# Mutating a nanobody against a toxin

The target is a toxin, or possibly one domain of it, and the binder is a 123-residue nanobody.

Target sequence: MIKNKSIRYSFKKNEFLKEQRDISFEDVILALESGKLLDDIEHPNKEKYPNQNIFIILIEIKDYVYLVPYVEDDTSIFLKTIIPSRQMNKKYNKGVSK

Starting nanobody: QVKLEESGGGSVQAGGSLRLSCAASGHTSSIKYMGWFRQVPGKEREGVARIFVATGGTWYADSVRDRFTISQDNAKNTVYLQMNSLKLEDTAIYYCTLLRGGSGLSVENYDVWGQGTQVTVSS

In silico complex, binder last:
Amino acid sequence: MIKNKSIRYSFKKNEFLKEQRDISFEDVILALESGKLLDDIEHPNKEKYPNQNIFIILIEIKDYVYLVPYVEDDTSIFLKTIIPSRQMNKKYNKGVSK
Amino acid sequence: QVKLEESGGGSVQAGGSLRLSCAASGHTSSIKYMGWFRQVPGKEREGVARIFVATGGTWYADSVRDRFTISQDNAKNTVYLQMNSLKLEDTAIYYCTLLRGGSGLSVENYDVWGQGTQVTVSS
């Protein structure tokens, strides 16, 4: 049986994101479930963030592309934050341009 | 240790369909992605489709989007690639692979590979 990694995040960070950015890690998980994981790249600043990667996802309710930095170990993926990206939105969101 | 075995390759005329299967056996825990790359002789391997195992979400290369469908059967430890509306440019060796950690974009992070199965599309 193929066993997956668990997805985790900070409750406090999630409350900050909801309050300050009107977005949540639950929105990210829905995107990951529904085929909206557009890419998964290494963090471009490897000197500052050598063990971080970034999910590139489309959040449908926002109709916009976000970056989700994360770290991982053998059993889990820990989501760090949720950042809108104009560059990646232009690259990946080809339906209705914003 | 984990082993991947592909099947379902072969020859088909353009416009036809094939279904590839990839059975995983052995130590199958902590898998982040499973998926398919393909390689034309003299070129680098390119990603075709993958599943983010934690959620079942899928990704497709632009060249195969809407024609190929990746799916999984956890009970059989098997991933499938349904290839419809095949084109001449889909001719390649198709490799099943998995990734336990790291970026899904980087081919070097995929550390277990099947032996490959040939898909040949003719006019």

The site spans the toxin's N-terminal segment (M1 to K5), a helix carrying L32 and E33, the stretch from L37 to E42, and neighboring strand residues including F55, Y70, E72 and I77. Numbering is sequential along each chain and follows no antibody scheme.

All structures and binding effects here come from computation rather than measurement. Each design mutates the baseline, the best nanobody so far, and is compared with it.

## Design 1: V53A and S103D

Q: Would V53A with S103D be a predicted step backward for this binder?

A: Yes, predicted binding worsens sharply. In the baseline, V53 in CDR2 rests against target I2 and N4, while S103 in CDR3 hydrogen-bonds to the backbone of target D40. The variant cannot be placed reliably. Lost nonpolar contact or an added negative charge beside D40 could be responsible.

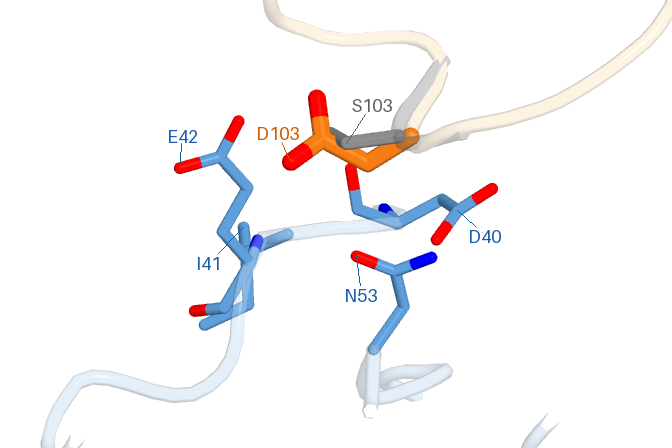
S103D overlaid on the earlier pose near target D40, I41, E42 and N53, with the old side chain gray, the new one orange and target residues blue. Only one of the repeated predictions is pictured each time, with dashes for its possible hydrogen bonds; a bond that most other predictions lack is treated as absent in the text.

## Design 2: T55S

Q: How does predicted affinity change with T55S?

A: It falls. Like threonine, serine at this CDR2 position hydrogen-bonds to the backbone of target L32 and touches L32 and E33. These unchanged contacts do not explain the loss, though threonine's methyl group may improve the fit or steady the loop.

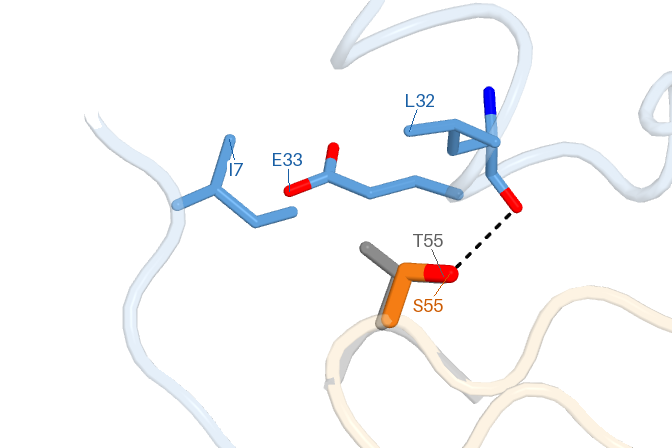
T55S beside target I7, L32 and E33.

## Design 3: A54S

Q: What's the predicted binding outcome of A54S?

A: A large reduction. A54 in CDR2 only grazes target N4, K5 and I7, yet serine leaves the binding pose uncertain. Perhaps this spot favors nonpolar side chains, since a hydroxyl is costly to bury without a partner.

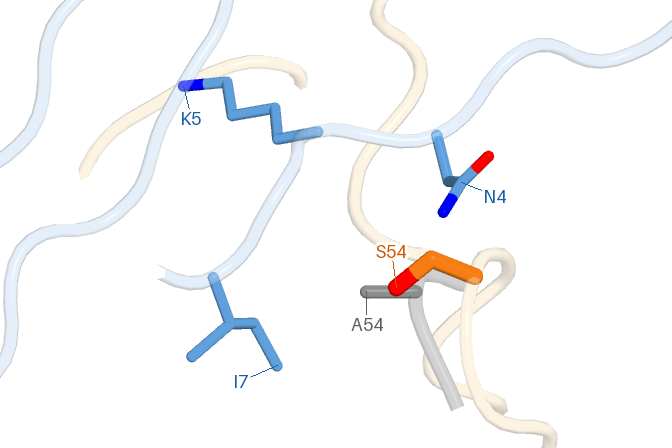
A54S overlaid on the earlier pose near target N4, K5 and I7.

## Design 4: L105F

Q: Could L105F cost the binder some of its modelled grip?

A: No, the modelled grip tightens, and L105F enters the baseline. Leucine at this CDR3 position offers a backbone hydrogen bond to target D40. Phenylalanine instead lies along target L37, L38, D39 and D40. Its broad ring probably covers this stretch better, even though binder F52 loses contact with L37.

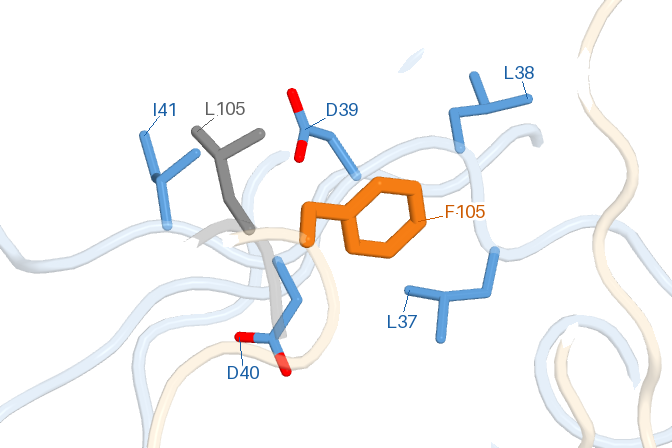
L105F beside target residues L37 to I41.

## Design 5: T55S and F105Y

Q: Relative to the baseline, is the T55S and F105Y variant predicted to be tighter or looser?

A: Much looser, by prediction. Binder S55 keeps threonine's contacts, but Y105 gives up the ring's packing along target L37 to D40 and makes only a backbone hydrogen bond to D40. The added hydroxyl may not fit there, although T55S, already unfavorable alone, may share the blame.

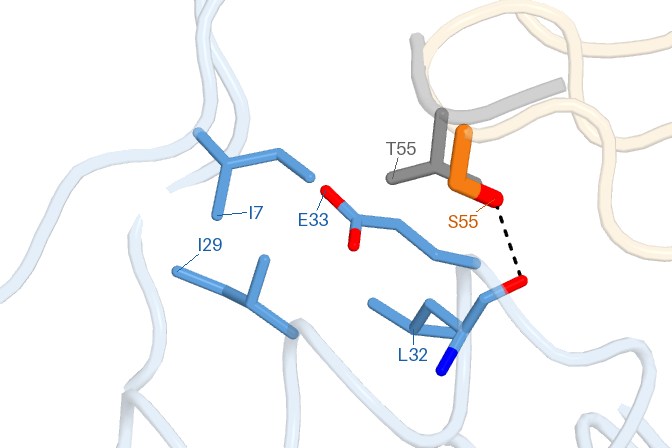
T55S with target I7, I29, L32 and E33.

## Design 6: Y33D and G101P

Q: I'm curious: do Y33D and G101P leave the target bound more firmly in the model?

A: No, far less firmly, and no dependable pose emerges. Y33 in CDR1 normally leans on target L37 and hydrogen-bonds to D40, while G101 in CDR3 skims target K5 and E72. Aspartate could repel D40, and proline could distort the loop. Their effects cannot be separated here.

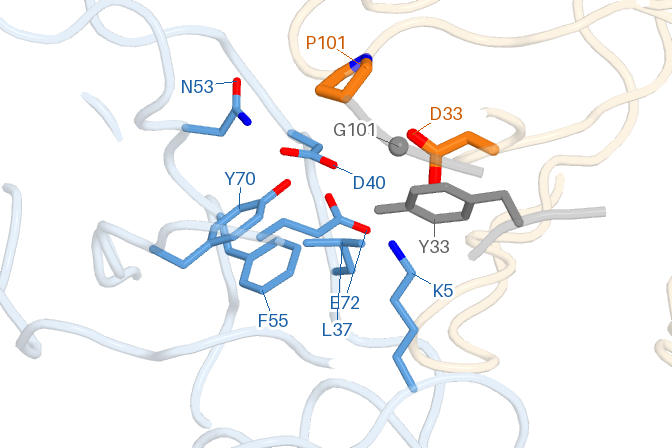
Y33D and G101P among target K5, L37, D40, N53, F55, Y70 and E72.

## Design 7: Y33F and T55S

Q: Would Y33F with T55S be a step backward in predicted binding?

A: Yes, a long one. Binder F33 still meets target L37 but lacks the hydroxyl that bonds to D40, while binder S55 again keeps its contacts. This suggests the tyrosine's hydrogen bond matters, though T55S clouds the comparison.

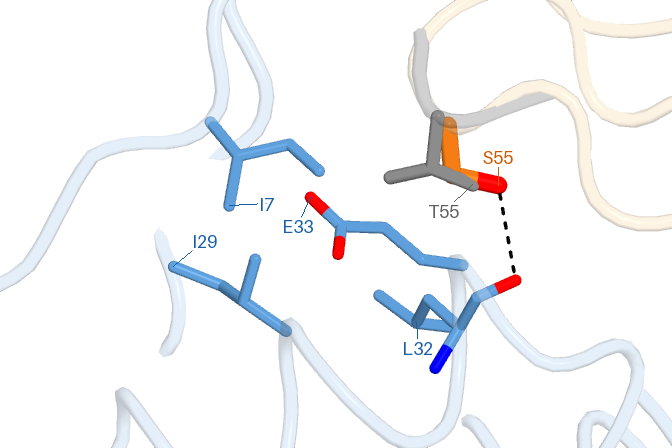
T55S next to target I7, I29, L32 and E33.

## Design 8: Y33W

Q: What change in predicted affinity results from Y33W?

A: Predicted affinity falls steeply. Tryptophan contacts target L37, D39 and D40 but loses the hydrogen bond to D40. The pose shifts, and binder T28 and S30 lose their backbone bonds to target K3. A larger ring appears to be no substitute for a well-placed hydroxyl.

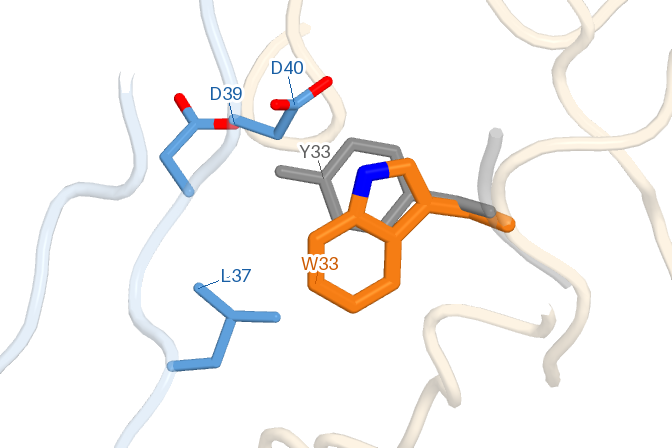
Y33W near target L37, D39 and D40, with the old binder overlaid on the new pose.

## Design 9: S103L and G104L

Q: What's the computed binding outcome of S103L with G104L?

A: A large reduction. Both original CDR3 residues hydrogen-bond to target D40. Now L103 hardly reaches the target, while L104 sits against target L37 and D39, its backbone bonding to D39. The nanobody shifts and loses backbone bonds to target K3. The leucines may pull the loop out of register with D40.

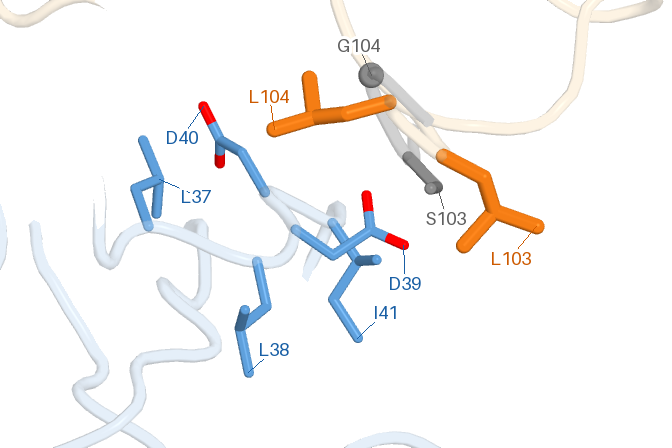
S103L and G104L along target L37 to I41, with the old binder overlaid on the new pose.

## Design 10: S103G and V107A

Q: Could S103G with V107A loosen the predicted grip?

A: No, the predicted grip tightens, and both mutations are kept. Binder G103 gives up serine's hydrogen bond and only brushes target D40, while position 107, also in CDR3, has no lasting contact before or after. Elsewhere, binder F52 regains target L37, binder V53 meets I2, and framework N74 bonds to N4, while backbone bonds to target K3 disappear. The gain may be indirect and cannot be assigned to either mutation.

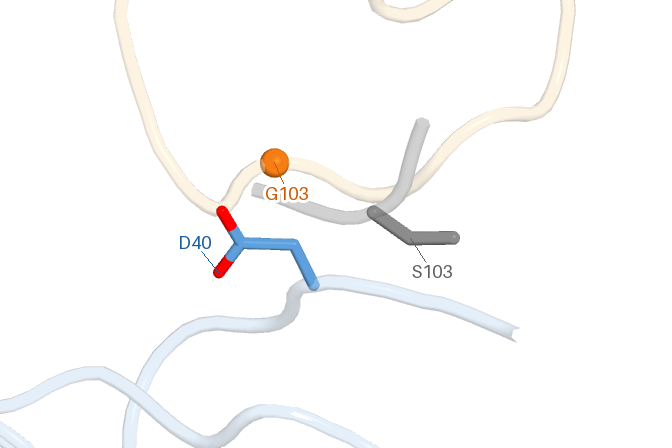
S103G near target D40, with the old binder overlaid on the new pose.

## Design 11: A54I and G103H

Q: Is the A54I and G103H variant a tighter or a looser binder in the model?

A: Tighter in the model, so it becomes the baseline. Binder I54 settles against target K5, which alanine only grazed, and H103 makes a backbone-to-backbone hydrogen bond with target D40. Either could outweigh the contacts lost, including binder F52's with target I77. Together with A54S, this hints that position 54 prefers a nonpolar side chain.

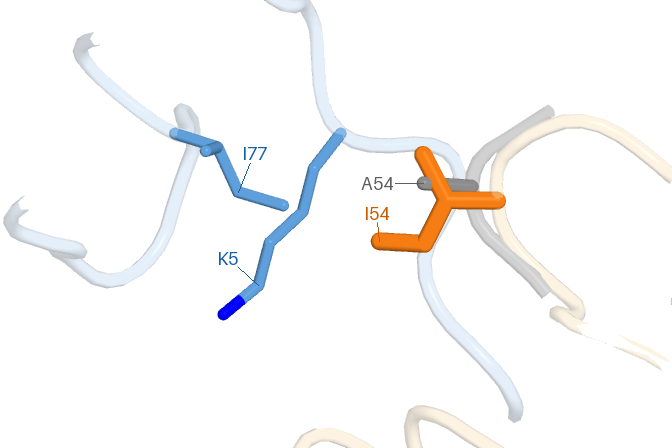
A54I beside target K5 and I77.

## Design 12: Y33K

Q: I'd appreciate your insight: is Y33K expected to hold the target more firmly than the baseline does?

A: No, much less firmly, and the model finds no trustworthy pose. Lysine might seem a natural partner for target D40, but it removes a ring that lies against both L37 and D40. Opposite charge alone is apparently not enough.

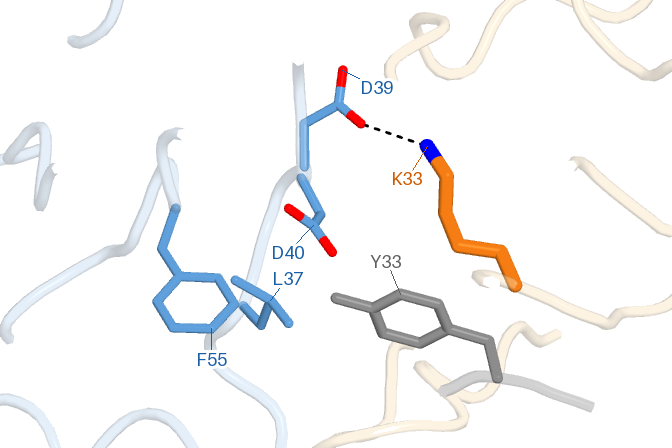
Y33K near target L37, D39, D40 and F55.

## Design 13: Y33R

Q: Would Y33R be a predicted step backward?

A: Yes, predicted binding worsens greatly, again without a reliable pose. Arginine has a flat group that donates hydrogen bonds, but it sits on a long, flexible chain. It probably cannot reproduce tyrosine's fit against target L37 and D40.

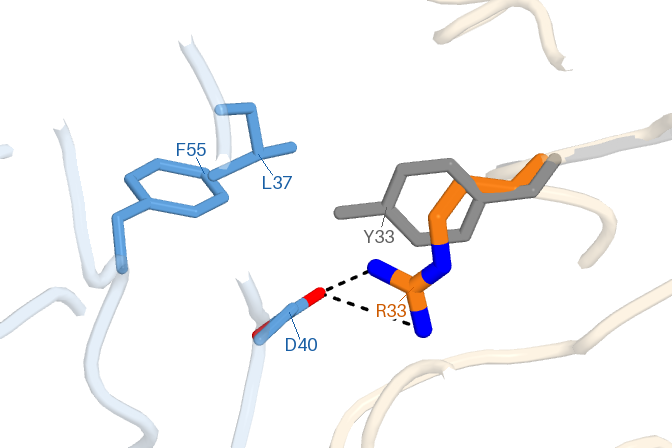
Y33R near target L37, D40 and F55.

## Design 14: Y33R and H103R

Q: How does predicted affinity respond to Y33R with H103R?

A: It drops sharply. The pose is too uncertain to show whether binder position 103 keeps its backbone bond to target D40. Y33R alone is already very damaging, so this says little about H103R.

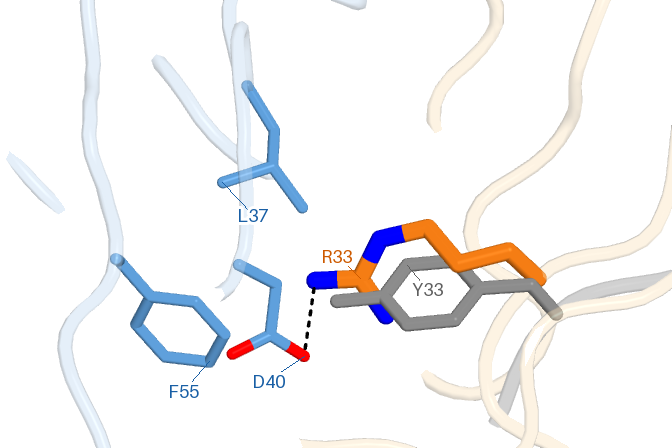
Y33R with target L37, D40 and F55.

## Design 15: K32R, G57D, G101S and H103R

Q: What's the predicted binding outcome of K32R, G57D, G101S and H103R together?

A: An improvement, and all four join the baseline. In CDR1, K32 forms salt bridges with target D40 and E72 and a hydrogen bond to Y70. R32 keeps only the E72 bridge and bonds to target N4, though it nears the like-charged K5.

In CDR2, D57 replaces a glycine's faint contact with packing against target L32 and G35 and hydrogen bonds to the backbone of S34 and G35. Binder S101 adds a hydrogen bond to target E72, and R103 keeps the backbone bond to D40. Framework N74 also bonds to the backbone of target I2 and K3. The added polar contacts plausibly help, but no mutation can be credited alone.

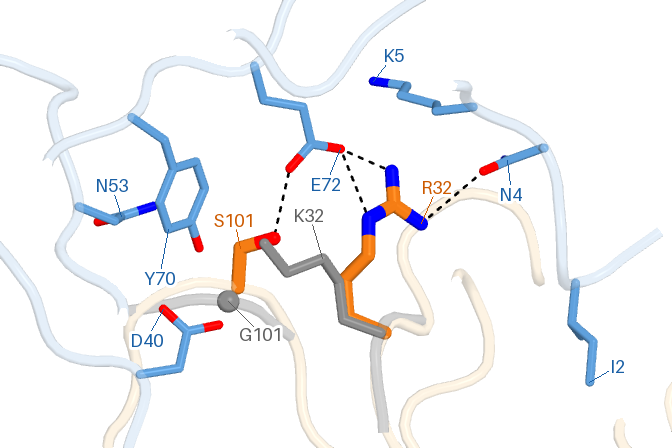
K32R and G101S among target I2, N4, K5, D40, N53, Y70 and E72.

## Design 16: R32K and G104L

Q: Could R32K with G104L cost the binder some of its modelled grip?

A: Yes, the modelled grip loosens greatly. Binder K32 recovers its bonds to target D40 and Y70 but loses N4. Binder L104 trades glycine's backbone bond with target D40 for one with D39, and binder R103 ends up near the like-charged target K91. Both designs containing G104L fare badly, which casts suspicion on it, though it is never tested alone.

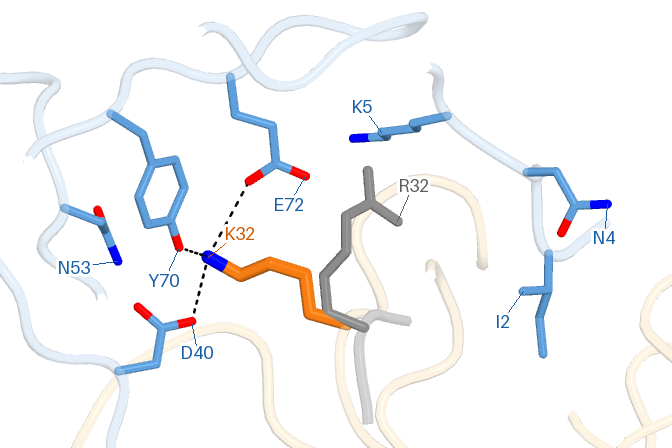
R32K among target I2, N4, K5, D40, N53, Y70 and E72.

## What this target wants

Design 15 is the best overall, with a confidently modelled interface and much stronger predicted binding than the start. It carries K32R, A54I, G57D, G101S, S103R, L105F and V107A.

Final nanobody: QVKLEESGGGSVQAGGSLRLSCAASGHTSSIRYMGWFRQVPGKEREGVARIFVITGDTWYADSVRDRFTISQDNAKNTVYLQMNSLKLEDTAIYYCTLLRSGRGFSAENYDVWGQGTQVTVSS

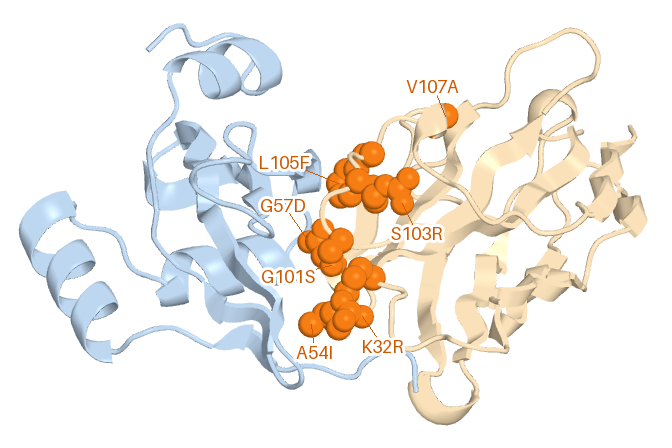
The final complex, with the target pale blue, the binder pale orange and side chains that differ from the start shown as orange spheres.

The predictions favor a binder built around target L37 to D40. Tyrosine at binder position 33 supplies both packing and a hydrogen bond to D40, and phenylalanine at 105 covers the stretch. Binder residues 102 to 104 hold D40 through their backbone, with glycine apparently preferred at 104 and more latitude at 103.

In CDR2, the predictions favor threonine at 55 against the target's helix and nonpolar side chains at 52 to 54, facing target L37, F55, I2 and I77. Binder R32 and S101 engage target E72, and binder D57 bonds to the backbone of target S34 and G35, though their benefit is seen only as a group. Framework N74 and N77 hold the target's N-terminus.

The predictions argue against replacing binder Y33 and against serine at 54 or 55. Alanine at 53, proline at 101, aspartate or leucine at 103, leucine at 104 and tyrosine at 105 also look unfavorable, but each appears only alongside another mutation.